# Shaping a minibinder against a SocA-like Panacea domain

The target, an antitoxin SocA-like Panacea domain-containing protein from Moraxellaceae: MKLELIIIYFCKYYPYTNELSNSRLTKLVYLADWFSCLLKGKQMSEILWLFNHYGPYVNDVLEEVNKSNYLDVEMDFNFYGSPKYVIKLINENNIFSEEVISQDDKRILDFVISKTKTMHYNSFIDYVYSTYPVSSSQRYNNLNLIDLAQEYKSNSSYI

The starting binder, 69 residues long: MSKSEEEKLRKIAKKIAKRLREYKKKVGNDPKGNKRYLNYRSSAIEEAVILLGGDDDLYATLRSFVLSQ

Predicted complex (target, then binder):
Amino acid sequence: MKLELIIIYFCKYYPYTNELSNSRLTKLVYLADWFSCLLKGKQMSEILWLFNHYGPYVNDVLEEVNKSNYLDVEMDFNFYGSPKYVIKLINENNIFSEEVISQDDKRILDFVISKTKTMHYNSFIDYVYSTYPVSSSQRYNNLNLIDLAQEYKSNSSYI
Amino acid sequence: MSKSEEEKLRKIAKKIAKRLREYKKKVGNDPKGNKRYLNYRSSAIEEAVILLGGDDDLYATLRSFVLSQ
Repeated sequence: MKLELIIIYFCKYYPYTNELSNSRLTKLVYLADWFSCLLKGKQMSEILWLFNHYGPYVNDVLEEVNKSNYLDVEMDFNFYGSPKYVIKLINENNIFSEEVISQDDKRILDFVISKTKTMHYNSFIDYVYSTYPVSSSQRYNNLNLIDLAQEYKSNSSYI
Repeated sequence: MSKSEEEKLRKIAKKIAKRLREYKKKVGNDPKGNKRYLNYRSSAIEEAVILLGGDDDLYATLRSFVLSQ
């Protein structure tokens, strides 16, 4: 599935759109890729994931937003009146038919939304850090999610 | 759900519960540690449900089995 479509799906169906910072969206895409590896043995996106002591991070989501005709970064304000930057869908007409998204991919994306939609920032970060690639990793720069899903499946402590 | 499927879920729940007991030793008993524990539990259950091709009903069932350990 194209990264642009994944981001559009989250922007369209995530119920708290004012929460969709680059950081949150990047981690939502990470969860989609990880769960896709668990279910289907392949990532949903083509992102080459990096891991540091701050967790999975890449610039791919922001770069995709900057070149998209359907996405933009908008300034909003938090409760204290300070600026925050969120990613928004700016052109919903003629974007895509949901018919081009497989039922498995829709199910994965909906499961990610359902599980994370009520998490405040700290809970969301803790949840992401609790996933197998992050919680079991040796703090390497590269995450091979396909290999890590195979490790998960072969580990008698997990399955 | 069949008895065979239930037995499989109970085995997975036992493995999750074992990992949770080990994780509990790492995070302490304060409110922050408890929150991390609950998030770890949720993640462990969700990863198993996704792997099994399950849904929210399977999540609820597996969670129930984990908590009964």

The site is largely helical. It includes the target's hydrophobic W34, F35, L38, L39 and F111, a more polar stretch from S114 to Y132, and Y152 with the tail running to I159. The binder lays helix 2 across this surface, while helix 1 meets the tail and helix 3 approaches target K115.

All structures and binding effects here come from prediction, not laboratory measurement. Each mutant is compared with its parent, the best design so far.

## 1. E47Q

Binder E47, on helix 2, hydrogen-bonds to target W34 and the Y132 backbone, and rests against L38, T131 and Y152. Glutamine is predicted to be very harmful, and no reliable complex emerges. Its shape is nearly the same, so this pocket probably prefers a carboxylate, which accepts hydrogen bonds at both oxygens.

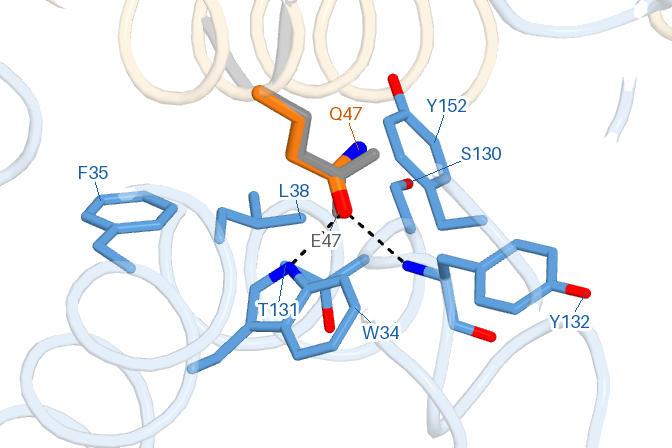
E47Q near target W34, Y132 and Y152, with the old side chain gray, the new one orange and target residues blue. Dashes in these pictures mark polar contacts in a single prediction; some don't hold up in repeat predictions, and the text doesn't count them.

## 2. L51A

Binder L51, late in helix 2, touches target Y152, K153 and I159. The alanine mutant ranks better and becomes the parent. A51 keeps only Y152, but the binder's A48 backbone now hydrogen-bonds to that tyrosine and its L52 reaches I159. Less bulk seems to let the helix settle against the tail.

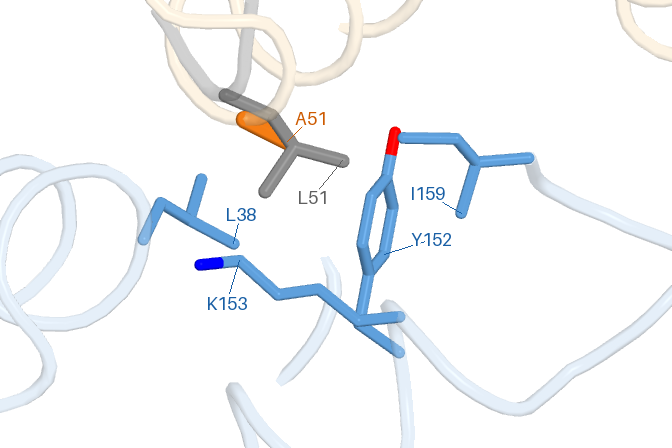
L51A beside target Y152, K153 and I159.

## 3. K15Q/R19K

On helix 1, K15 hydrogen-bonds to the target backbone at S156 and I159, while R19 bonds to the S157 backbone and lies against Y158. The pair is expected to reduce affinity sharply. Q15 finds target S157 and Y158, but K19 only grazes S156. The original basic side chains may hold the tail's carbonyls better, though the two changes cannot be separated.

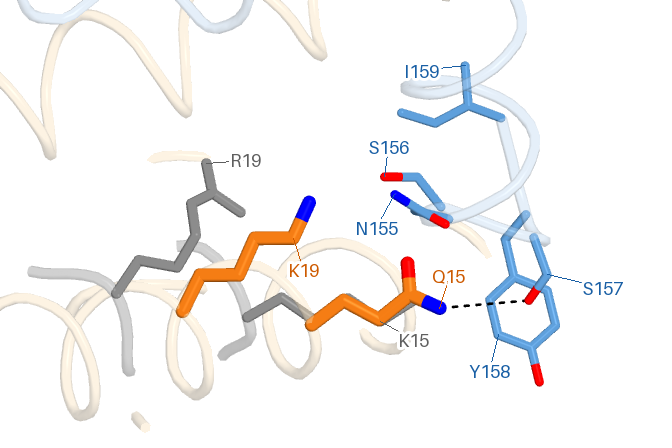
K15Q/R19K along target residues N155 to I159.

## 4. A44G/Y59M

Binder A44 on helix 2 brushes target Y152, and Y59 on helix 3 brushes K115. This mutant ranks far worse and has no dependable docking. Such faint contacts hardly explain that. Glycine may weaken the helix, or the missing ring may matter.

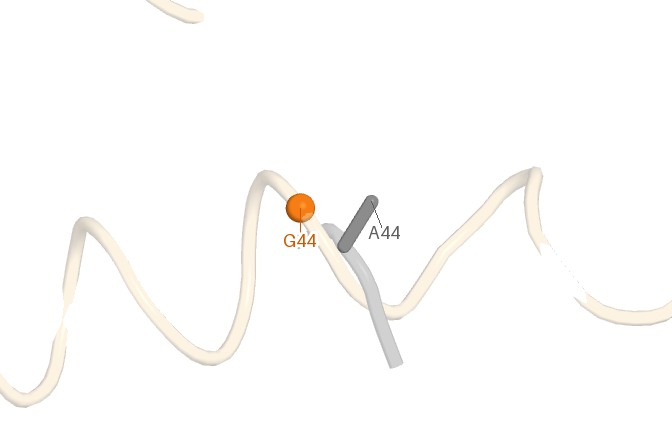
A44G, with no target residue near enough to draw.

## 5. N39G/A51L

Binder N39, on helix 2, hydrogen-bonds to the target's S123 backbone, and A51 touches Y152. Together the changes are predicted to be harmful. G39 makes little contact, and L51 regains its old partners at the cost of the A48 hydrogen bond and the L52 contact. This agrees with mutant 2, although glycine may add its own penalty.

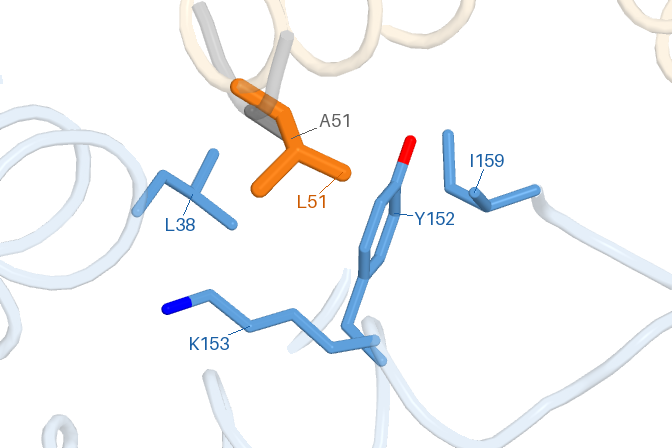
A51L beside target Y152, K153 and I159.

## 6. N39A/S43A

Binder N39 again starts on target S123, and S43, a turn along, lies against Y127. The double alanine is expected to enhance affinity greatly and is carried forward. A39 now meets target D126 and Y127, A43 meets Y127 and S130, and binder S42 joins them on Y127. Small, helix-favoring side chains plausibly fit this close approach, with the credit belonging to the pair.

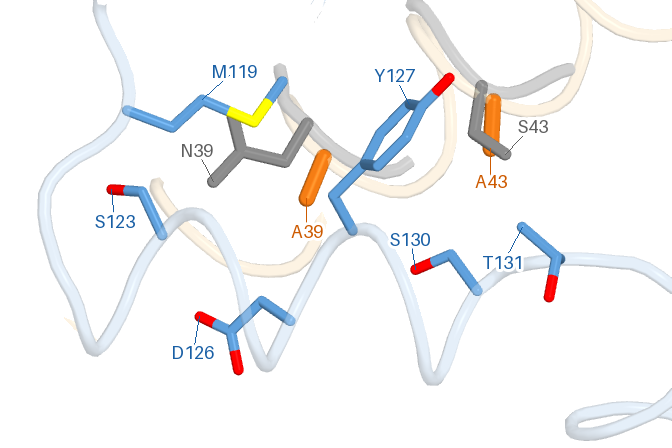
N39A/S43A facing target S123, D126, Y127 and S130.

## 7. K8R

Binder K8, on helix 1, has no lasting contact with the target. Arginine is predicted to be harmless but no help, and is not kept. It finds no steady partner either, as one might expect outside the interface.

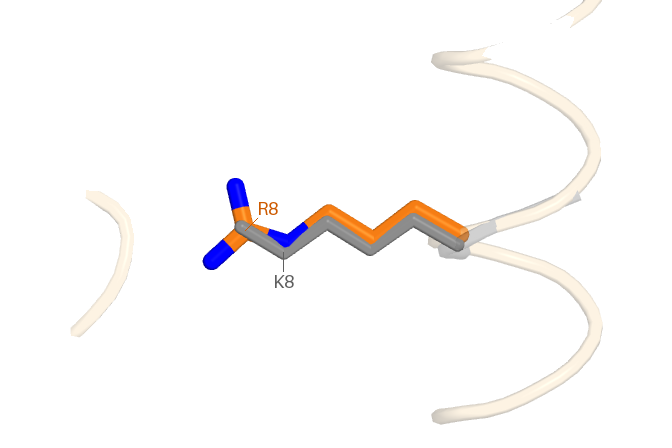
K8R, with no target residue close enough to show.

## 8. I50G

Binder I50, on helix 2, sits among target F35, L38, L39 and F111. With glycine the design ranks far worse, and its placement becomes uncertain. The change probably empties a hydrophobic pocket and loosens the helix at once.

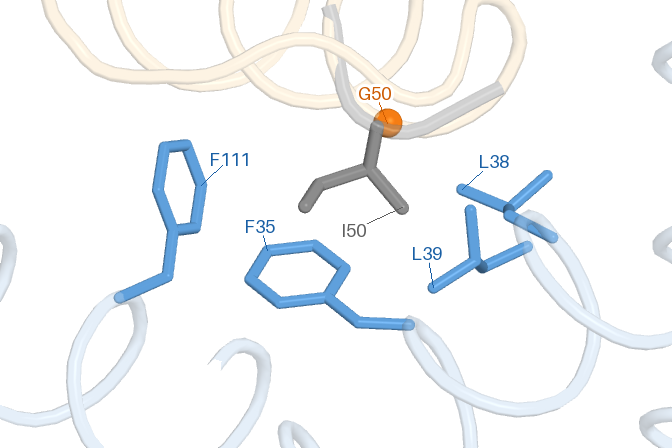
I50G laid onto the parent's pose, near target F35, L38, L39 and F111.

## 9. E46S/Y59F

Binder E46, on helix 2, touches target F111 and K115 and hydrogen-bonds to Y127, while Y59 leans on K115. The combination is predicted to be helpful and becomes the parent. S46 keeps the Y127 bond, binder F59 and V49 both reach F111, and binder D56 bonds to S114. Serine may supply the needed polar group without crowding a charge against F111.

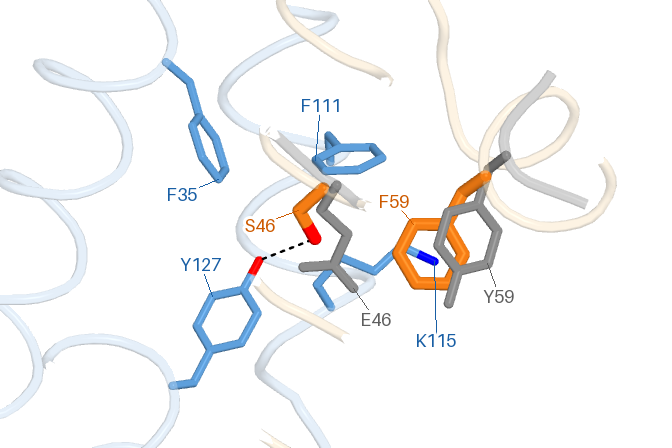
E46S/Y59F near target F111, K115 and Y127.

## 10. E47D

Binder E47 still bonds to target W34 and the Y132 backbone. Shortened to aspartate, it ranks about level, so glutamate stays. D47 preserves both hydrogen bonds while giving up some packing on T131 and Y132. Set beside E47Q, this suggests that the carboxylate matters more than reach in this pose.

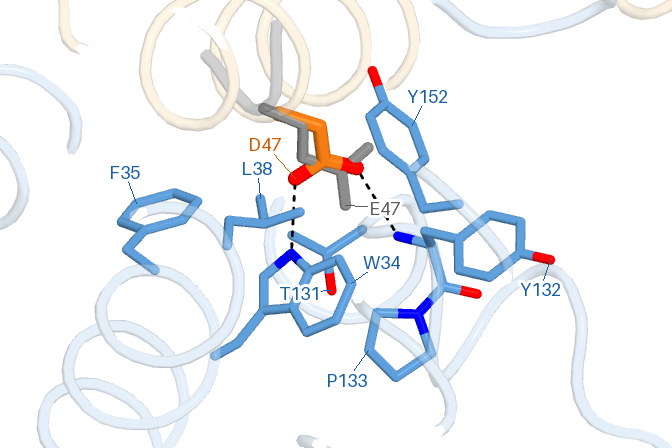
E47D among target W34, L38, Y132 and Y152.

## 11. S46T/E47D

Binder S46 touches target F111 and bonds to Y127, next to E47 in the W34 pocket. Changing both is expected to reduce affinity. The hydrogen bonds survive and T46 adds target F35, but binder V49 and F59 come off F111. Since E47D alone is tolerated, threonine's extra methyl is the likelier culprit, at least alongside aspartate.

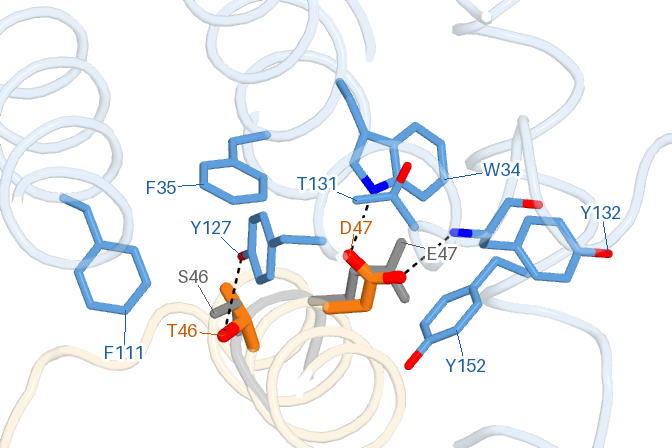
S46T/E47D near target W34, F35, F111 and Y127.

## 12. V49M/D56S

Binder V49 rests on target F111, and D56, on helix 3, hydrogen-bonds to S114 and forms a salt bridge with K115. The mutant ranks much worse, and the binder shifts. M49 scarcely meets F111, S56 keeps S114 without the salt bridge, and binder K15 loses S156 and S157. Either the lost charge or the longer side chain could be responsible.

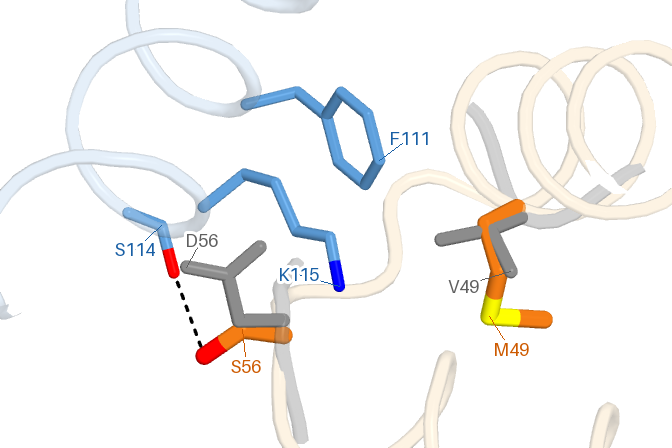
V49M/D56S near target F111, S114 and K115, with the parent laid onto the new pose.

## 13. R36K

Binder R36, early in helix 2, just reaches target D126. Lysine leaves the predicted affinity essentially unchanged and is not adopted. It does form a salt bridge with D126, but at the interface's edge, competition from water probably cancels much of the benefit.

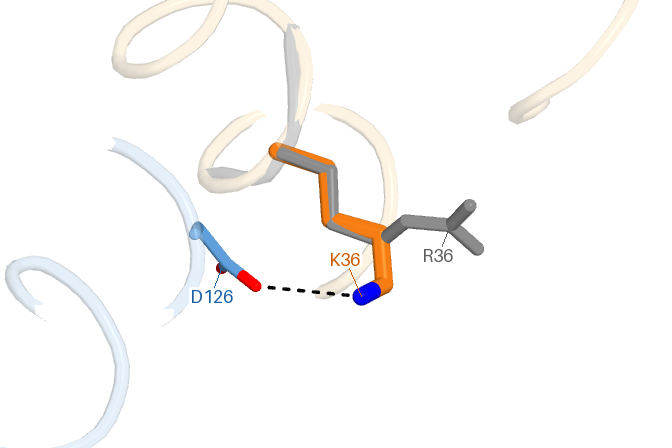
R36K opposite target D126.

## 14. S42V/F59W

Binder S42 lies on target Y127, and F59 on F111 and K115. The larger pair is predicted to be harmless, without earning a place. Each new residue keeps the same partners, so there appears to be room for extra bulk but little reward.

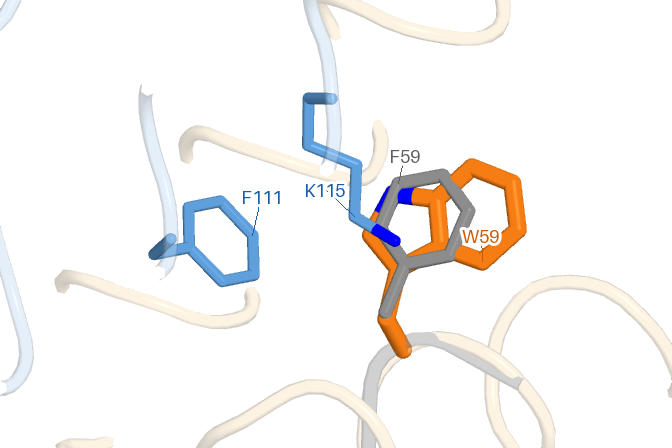
F59W beside target F111 and K115.

## 15. E47K/F59Y

Binder E47 holds target W34 and the Y132 backbone, while F59 covers F111 and K115. This mutant ranks about the same, and the parent stands. The pose is different, however: K47 lacks both hydrogen bonds and lies on target L38 and L39, while Y59 keeps its partners. The tie therefore does not show that the original pocket accepts lysine, and the contacts leave it unexplained.

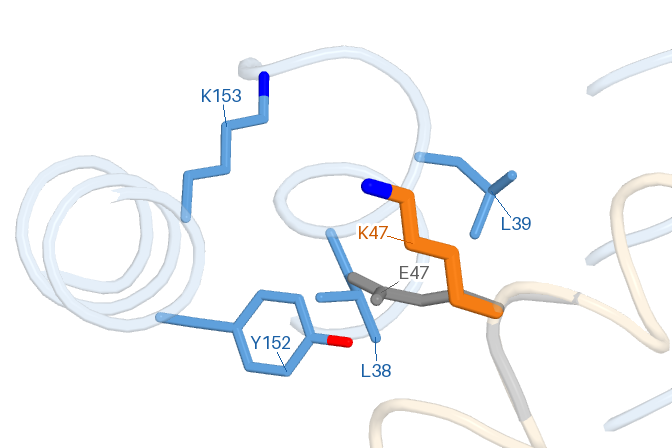
E47K near target L38, L39 and Y152, with the parent laid onto the new pose.

## 16. R36M/S42T

Binder R36 skims target D126, and S42 touches Y127. No appreciable change in affinity is expected, and neither change is retained. M36 and T42 make the same contacts as before, suggesting that position 36 needs no charge and 42 tolerates branching.

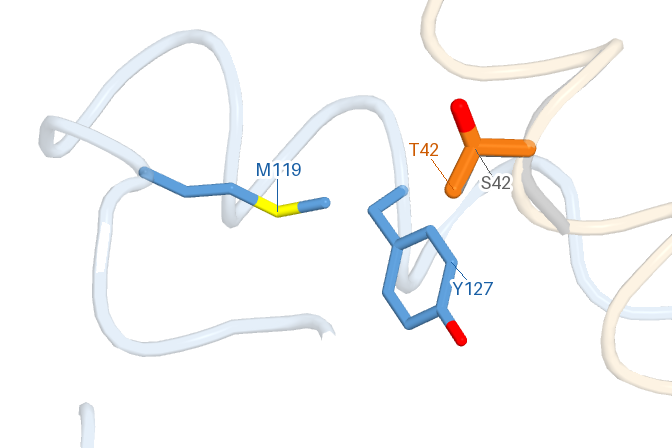
S42T near target M119 and Y127.

## 17. F59Y

Binder F59 contacts target F111 and K115. Restoring tyrosine alone ranks level with the parent, which keeps phenylalanine. The ring has the same neighbors, so the hydroxyl seems unimportant. That points to E46S as the main source of the gain in mutant 9.

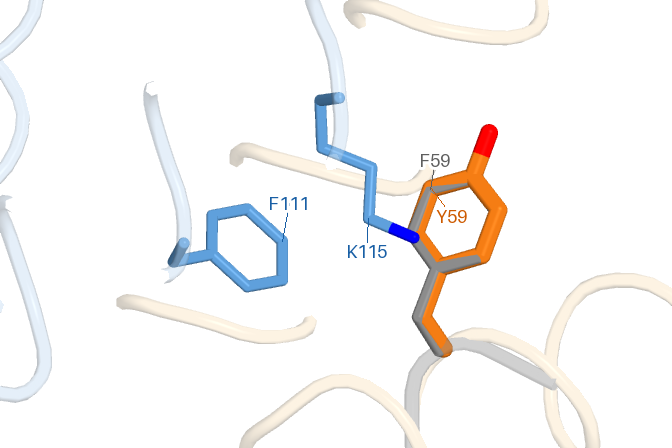
F59Y beside target F111 and K115.

## 18. L52V

Binder L52, at the end of helix 2, touches target I159. Valine is predicted to be harmless, though it offers no reason to switch. V52 loses steady contact while binder K15 picks up packing on I159, which may compensate.

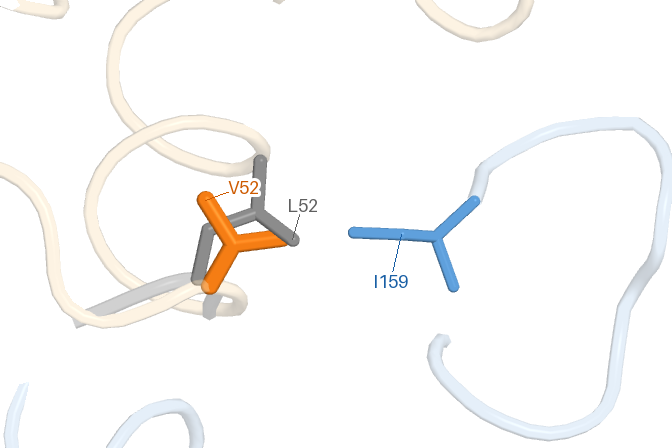
L52V near target I159.

## 19. K15Y/G53N

Binder K15 bonds to the target backbone at S156 and I159, and G53, in the loop after helix 2, grazes target L39. The mutant ranks worse and is set aside. N53 packs on L39 and bonds to target R107, but Y15 touches only Y158, and binder R19 loses its hold on the tail. As in mutant 3, disrupting the tail's hydrogen bonds is a plausible cause, although G53N is not tested alone.

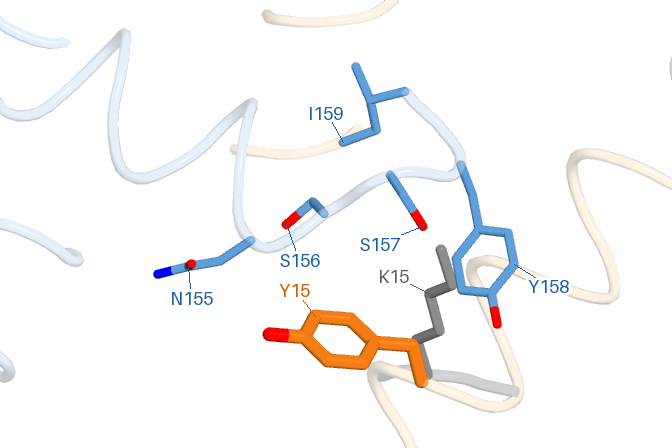
K15Y along target residues N155 to I159.

## What the target wants

The best design is mutant 9, carrying N39A/S43A/E46S/L51A/Y59F. It ranks far better than the start and has a confidently predicted interface.

Its sequence: MSKSEEEKLRKIAKKIAKRLREYKKKVGNDPKGNKRYLAYRSAAISEAVIALGGDDDLFATLRSFVLSQ

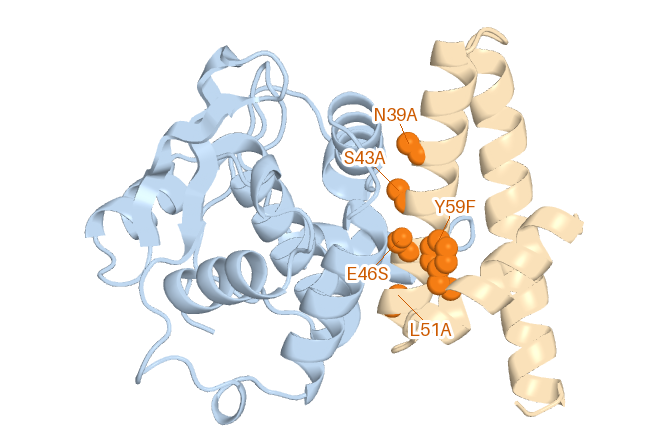
The final complex, with the target pale blue, the binder pale orange and side chains that differ from the start as orange spheres.

The predictions favor a closely seated helix 2 with two anchors: an acid at binder position 47, bonding to target W34 and the Y132 backbone, and hydrophobic I50 against F35 and F111. Around these they prefer small residues, with alanines at 39 and 43 facing target Y127, serine at 46 bonding to it, and alanine at 51 beside Y152.

On the flanks, they favor keeping binder K15 and R19 on the target's tail, V49 on F111 and D56 by K115, though these were only changed in pairs. Any aromatic ring tried at binder position 59 serves, and positions 8, 36, 42 and 52 tolerate the changes tried.

The predictions argue against glutamine at 47, leucine at 51 and probably threonine at 46. Glycine in helix 2 is also best avoided, above all at 50, since every mutant introducing one ranks worse.